The target was a DUF7768 domain-containing protein: MQSKLCYICSPYRGDIERNTEYARELTRIALDCGYTPITPHLYLTQVLNEEDQEQREKGMAAGTELLKHCRYIFIGSRYGISEGMLAEIQIALEEGITELAQEKGGLVEVYGGQQA

The starting binder was a nanobody, numbered sequentially rather than by an antibody scheme: QVQLVESGGGLVQAGGSLRLSCAASGSTSGINLMGWYRQAPGKQRELVAAIINDNYARYADSVKGRFTISRGNAKNTVYLQMNSLSVEDTAVYYCAANEKRGLGGGGFSGFFKYWGQGTQVTVSS

Modelled complex:
């Protein structure tokens, strides 16, 4: 296995406090399982105004660039699947990025399946 | 240029089932993401289900286990099988689609490019 980079895909808009806490949770899970998490909505959102459409698009484009360098995607769907998440999932499938799903005791690779 | 037309909506009793269809026409060869949204009176439009590449499906929590999204054999039709319907499922249901993401033209912008006109689903108690 050459890369441990794992993109954390979860919502941000809406209940920002709840969604940020969830993103932290997912990031910690990936880290504890030996992956290197990439969670752009934990830091890009600190320097961008998500209510400004142009800035939101910049953040999504930057996240896309990071996603394309990841081998894995970890999709957190506890609070639903946003349009931004769908775009990231679409890219991951096109780029052959492997989905990780949380199961008892860790993360497992998922191929073409439904999760959450 | 893609046009989406929904069908299959109507009145159904609680506990019943309904199957929505969405037919895409026009330049459809690049479409690899299709989905269903709904909007109930006084609520914001919400994603119900989406399917990518014929078999990668995701669902809203409120419909998981009851609704199934699928693509037709010709790839230009998407279905939403709705089982165990309740009054809370009453809404206008919209089909949406997008093309495969490419490197043409430029920057990241809005997600679903194509939308249908909507079909009413009404669940009576």
């Amino acid at each position: 296995m050459q890369s441990k980079l794992c993109y954390i895909c979860s919502p941000y808009r809406g209940d920002i406090e709840r969604n940020t806490e969830y993103a932290r949770e997912l990031t910690r899970i990936a880290l504890d399982c030996g992956y290197t998490p990439i969670t752009p909505h934990l830091y890009l959102t600190q320097v961008l105004n998500e209510e400004d459409q142009e800035q939101r698009e910049k953040g999504m484009a930057a996240g896309t660039e990071l996603l394309k360098h990841c081998r894995y995607i970890f999709i957190g769907s506890r609070y639903g699947i946003s349009e931004g998440m769908l775009a990231e999932i679409q890219i991951a499938l096109e780029e052959g990025i492997t989905e990780l799903a949380q199961e008892k005791g860790g993360l497992v690779e998922v191929y073409g399946g439904q999760q959450a | 240029q893609v046009q989406l037309v929904e069908s299959g909506g109507g009145l159904v009793q609680a506990g019943g089932s309904l199957r929505l269809s969405c037919a895409a026409s026009g330049s459809t060869s690049g479409i690899n993401l299709m989905g269903w949204y709904r909007q109930a009176p006084g609520k914001q439009r919400e994603l119900v289900a989406a399917i990518i590449n014929d078999n990668y499906a995701r669902y809203a929590d409120s419909v998981k286990g009851r609704f199934t999204i699928s693509r037709g054999n010709a790839k230009n039709t998407v279905y939403l099988q709705m089982n165990s319907l309740s009054v809370e499922d009453t809404a206008v249901y919209y089909c949406a689609a997008n093309e495969k993401r490419g490197l043409g033209g430029g920057g990241f912008s809005g997600f679903f490019k194509y939308w249908g006109q909507g079909t009413q689903v009404t669940v009576s108690s």

Every structure and binding outcome described here was predicted by computation, and none was measured.

In step 1, variant A50->N, K100->I, F111->R behaved in the predictions as a severely compromised binder. In the starting design, the initial reference, A50 had rested on target L86, K100 on target E94, and F111 on target E83, L86 and A87. Polar replacements may have suited that leucine poorly, but the variant could not be placed reliably, and no single mutation could be blamed.

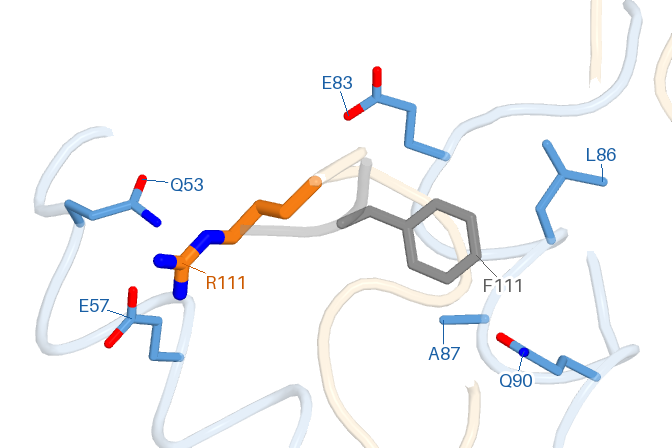
F111->R laid onto the earlier pose, with the old side chain gray, the new one orange, and target residues including E83, L86 and A87 blue. These views use one predicted model apiece and draw its polar contacts as dashes; the text counts only contacts that most of the models share.

Once N32->D and N53->E were made in step 2, the binder was expected to grip more loosely than the reference. Binder N32 had hydrogen-bonded to target Q90 and E94, while N53 only grazed target L93. No trustworthy pose emerged, though repulsion between the added acids and target E94 was a plausible cause.

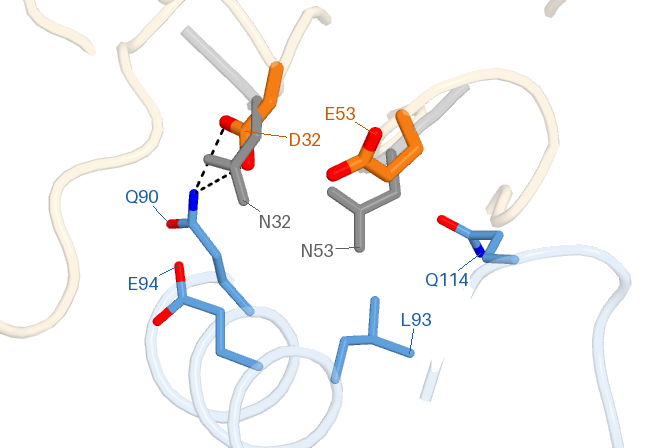
N32->D and N53->E with target Q90, L93 and E94.

For predicted binding, step 3's G110->Y, F111->K and F112->Y were together beneficial. In CDR3, where the glycine had made no lasting contact, Y110 hydrogen-bonded to target R56 and lay against target M60. Binder K111 gave up the phenylalanine's packing, and residue 112 moved from target L86 to E83. The pose shifted, and the new contacts may have outweighed the losses. This variant became the reference.

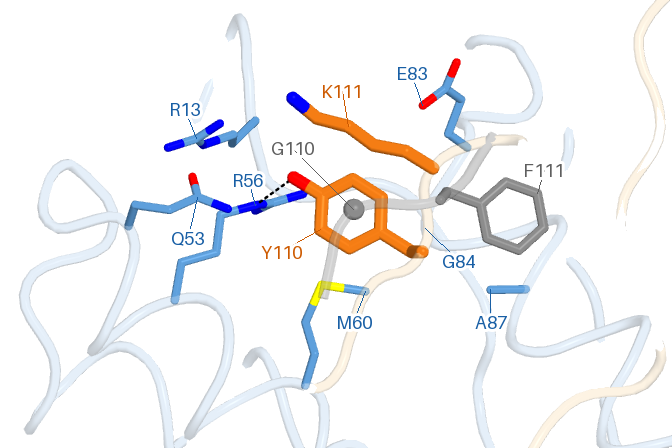
G110->Y and F111->K with target R56, M60, E83 and A87.

Step 4's variant, Y56->V, Y110->D, Y112->R, was modelled as a much poorer binder and had no dependable pose. Binder Y56, in CDR2, had touched target I89, L93 and G113 and hydrogen-bonded to target E99. Removing it along with both newly added tyrosines probably sacrificed too much aromatic surface.

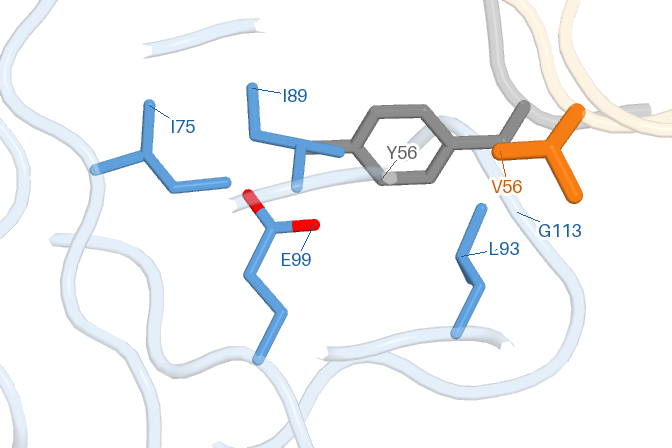
Y56->V with target I89, L93 and E99.

With A50->V and Y112->K in step 5, the binder was predicted to hold the target more tightly, and both mutations were carried forward. Binder V50 still met target L86, perhaps filling the space better than alanine, while K112 lost the tyrosine's contact with target E83. In the shifted pose, framework Y37 regained a hydrogen bond to target E83, and framework L47 returned to target I81. Neither mutation was tested alone.

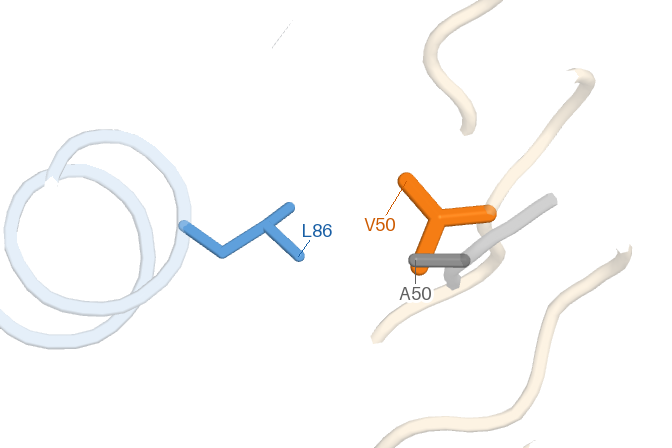
A50->V with target L86.

In step 6, R58->Y was strongly detrimental to computed binding. The CDR2 arginine had lain along target I75 and I81 and formed a salt bridge with target E99. Tyrosine kept that packing, hydrogen-bonded to the same glutamate and reached target I89, which binder Y56 no longer touched. The rigid ring may therefore have competed with its neighbour for space.

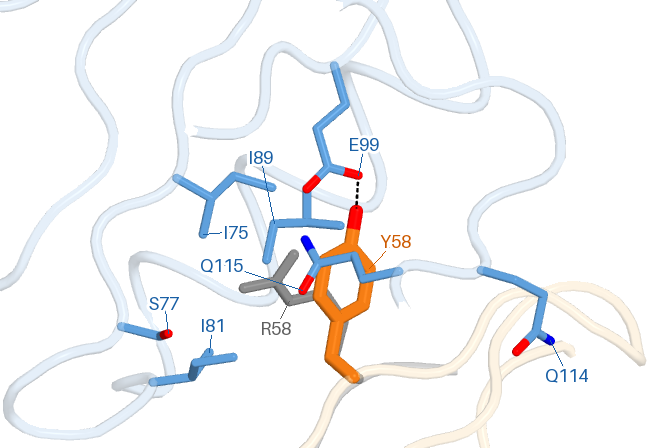
R58->Y with target I75, I81, I89 and E99.

Variant Y56->N, in step 7, came out of the prediction as a badly weakened binder. The tyrosine had covered target I89, L93, G112 and G113 while hydrogen-bonding to target E99, whereas asparagine held no stable contact. Its short amide apparently could neither cover the hydrophobic patch nor reach the glutamate.

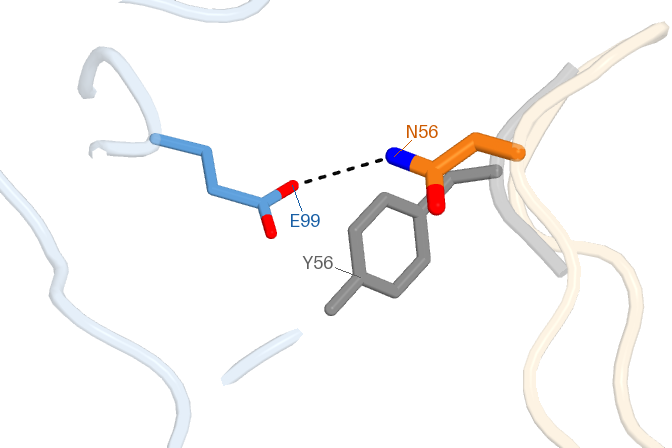
Y56->N with target E99, the old binder laid onto the new pose.

After I52->N, G105->V and Y110->S in step 8, the expected grip was far looser than the reference's. Binder residue 52 still touched target L93, but now offered a polar amide to a leucine, a possible penalty. Binder residues 105 and 110 lost only glancing contacts, and K113 came away from target E83. With hydrogen bonds gained elsewhere, the contacts did not fully explain the drop.

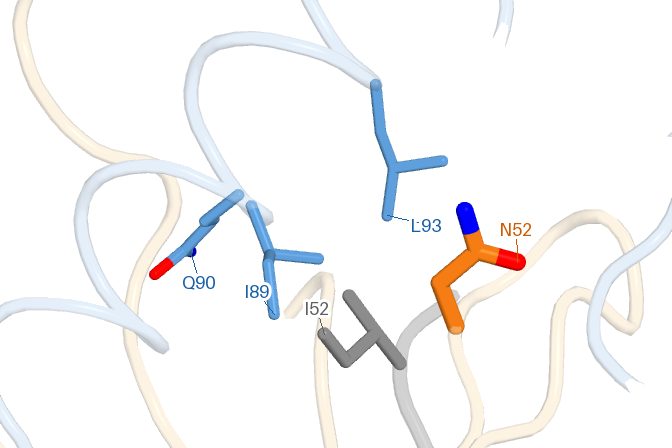
I52->N with target I89, Q90 and L93.

As far as predicted binding went, step 9's V50->A and R58->V were neutral, and the reference stayed. Binder A50 lost target L86, while V58 kept target I81 but gave up the salt bridge. As the pose moved, binder I52 reached target I89 and binder D61 reached target S77, possibly compensating. The bridge thus appeared dispensable in this setting.

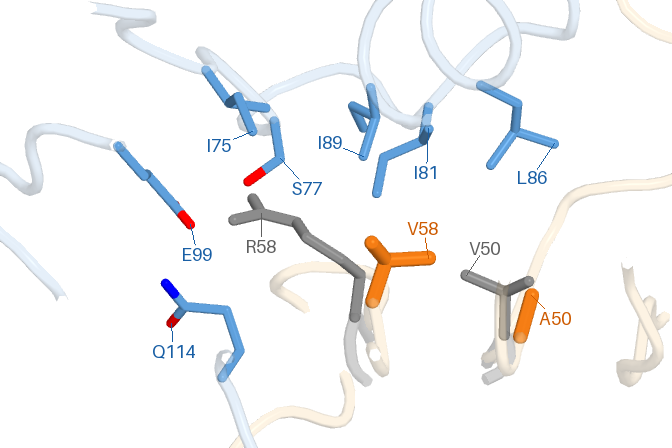
R58->V and V50->A with target I81, L86 and E99.

In step 10, variant Y56->R, Y59->A, G105->S behaved as a heavily compromised binder in the model. The new arginine hydrogen-bonded to the backbone of target L93 without replacing the ring's packing. Binder A59 lost the tyrosine's hold on the target's tail, Q114 to A116, and S105 merely brushed target A61 in an altered pose. Given step 7, losing binder Y56 likely contributed.

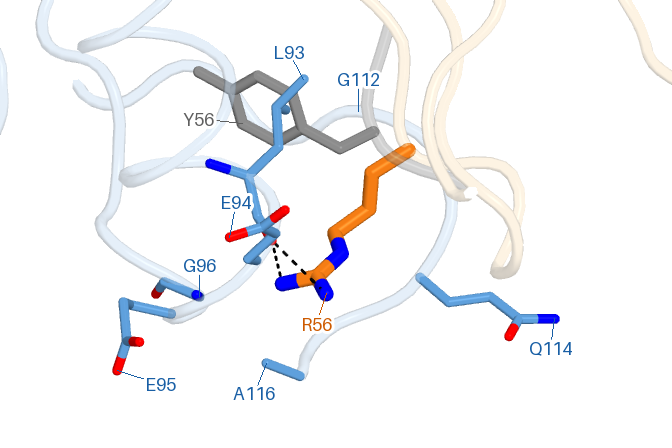
Y56->R with target L93 and E94, the old binder laid onto the new pose.

Once step 11 introduced Y56->S, R58->K and K113->W, the binder was predicted to grip far more weakly, and its position became uncertain. Binder Y56 and R58 had both engaged target E99, and K113 had formed a salt bridge with target E83. Losing the tyrosine might alone have sufficed, so little could be inferred about the other mutations.

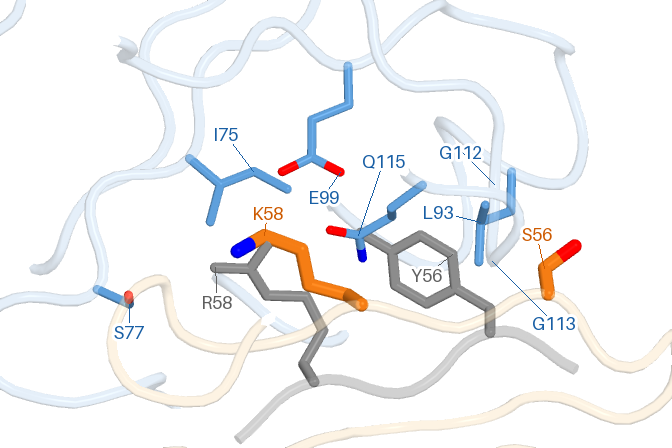
R58->K and Y56->S with target I75, L93 and E99.

For modelled binding, F108->Y in step 12 was neutral and was not kept. This CDR3 ring stayed on target M60 and also touched target A87, suggesting room for a hydroxyl but no reward for it.

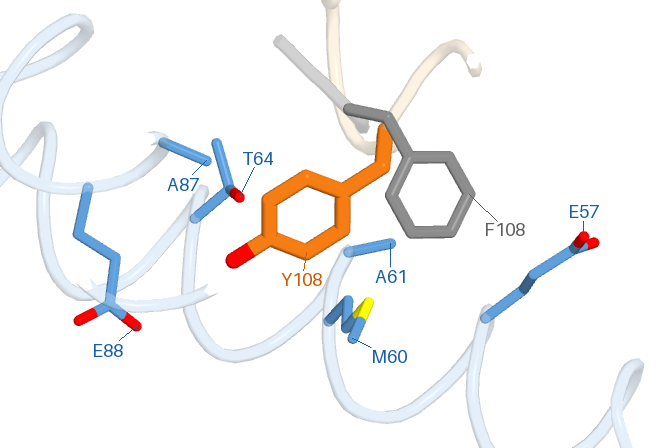
F108->Y with target M60 and A87.

Step 13's variant, Y59->R, was predicted to be an improved binder and became the reference. The CDR2 tyrosine had lain along the target's tail, with a hydrogen bond from its backbone to target Q114. Arginine instead bonded to the backbone of target A116, where the chain's end may welcome a positive charge. Binder N55 also gained a backbone pairing with target G113, while binder L47 and D61 met target L86 and S77 respectively, so the benefit may have been partly indirect.

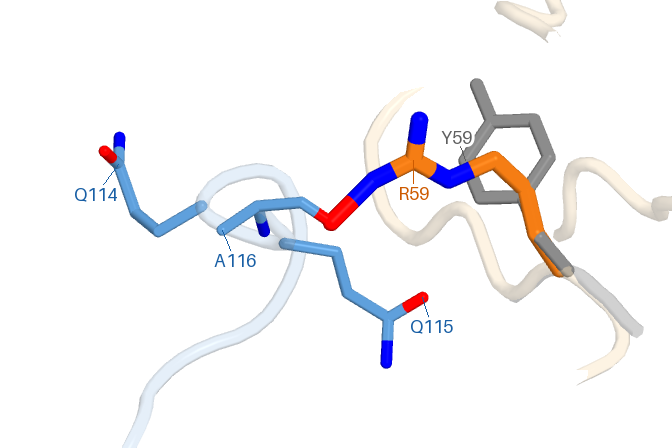
Y59->R with target Q114, Q115 and A116.

With L33->V, R58->V and R101->G in step 14, the computed grip about matched the reference's, and the mutations were not retained. The arginines' salt bridges to target E99 and E94 disappeared, as did their packing on target I75 and I91. Binder V58 sat against target I81 and I89, and V33 against target Q90, so fresh packing may have offset those losses.

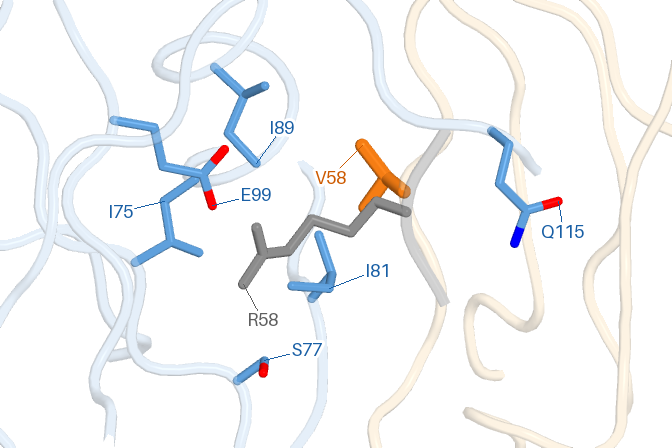
R58->V with target I81, I89 and E99.

In step 15, R58->E, R101->K and F108->V were highly detrimental to predicted binding. Binder E58 placed a negative charge beside target E99, K101 lost target I91 and E94, and V108 lost target M60 and A61. The pose also changed. Since step 14 had tolerated losing both arginines, charge repulsion and the missing ring seemed the likelier causes.

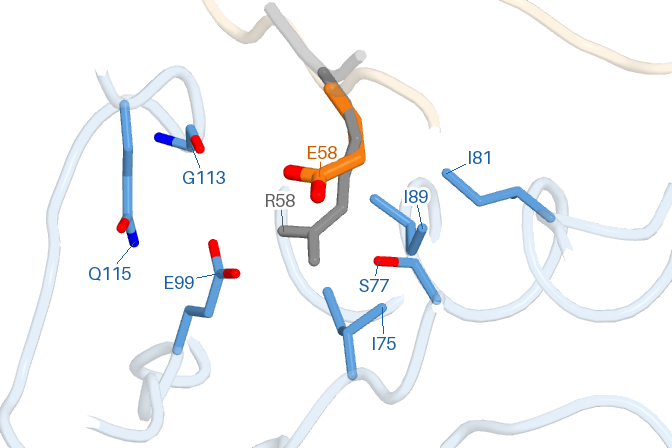
R58->E with target I81 and E99.

Variant K112->M, in step 16, was modelled as equivalent to the reference, which stood. The lysine had lacked a stable partner, whereas methionine hydrogen-bonded through its backbone to target E83. In the shifted pose, binder Y37 and K113 lost their bonds to that glutamate, apparently an even trade.

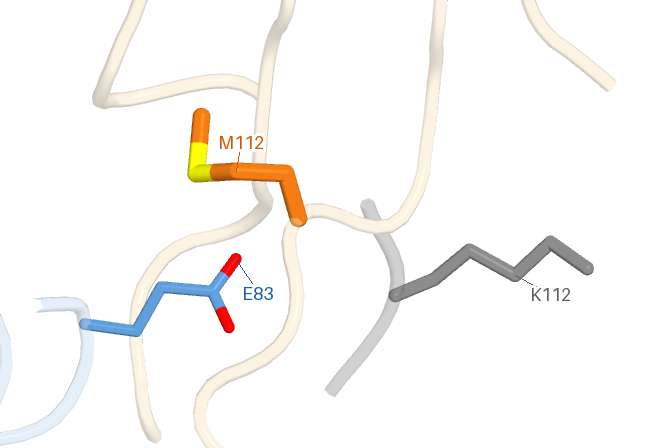
K112->M with target E83, the old binder laid onto the new pose.

The best design overall came from step 13 and carried A50->V, Y59->R, G110->Y, F111->K and F112->K. It was predicted to bind far better than the start, with moderate confidence in its interface.

Its sequence was: QVQLVESGGGLVQAGGSLRLSCAASGSTSGINLMGWYRQAPGKQRELVAVIINDNYARRADSVKGRFTISRGNAKNTVYLQMNSLSVEDTAVYYCAANEKRGLGGGGFSYKKKYWGQGTQVTVSS

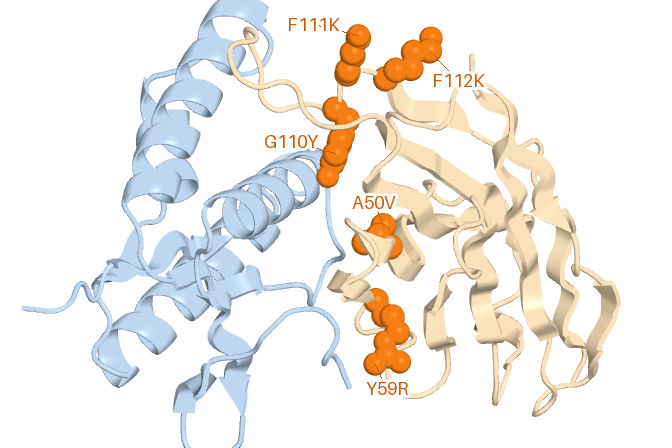
The final complex, with the target pale blue, the binder pale orange and side chains that differ from the start as orange spheres.

The predictions most clearly favored tyrosine at binder position 56, covering target I89 and L93 and hydrogen-bonding to target E99. Position 58 suited arginine, or valine in the combinations tried, against target I81. Position 59 preferred arginine to tyrosine at the target's tail.

With less direct support, they favored hydrophobic binder residues at 47, 50 and 52 near target I81, L86 and L93, an aromatic ring at 108 on target M60, and tyrosine at 110, which ended up bonded to target Q90. Binder Y37 and K113 held target E83, while position 112 accepted lysine or methionine.

The predictions argued against replacing binder Y56 or putting tyrosine at 58. On the weaker evidence of combined mutations, they also disfavored acids near target E94 or E99 and asparagine at binder positions 50 and 52.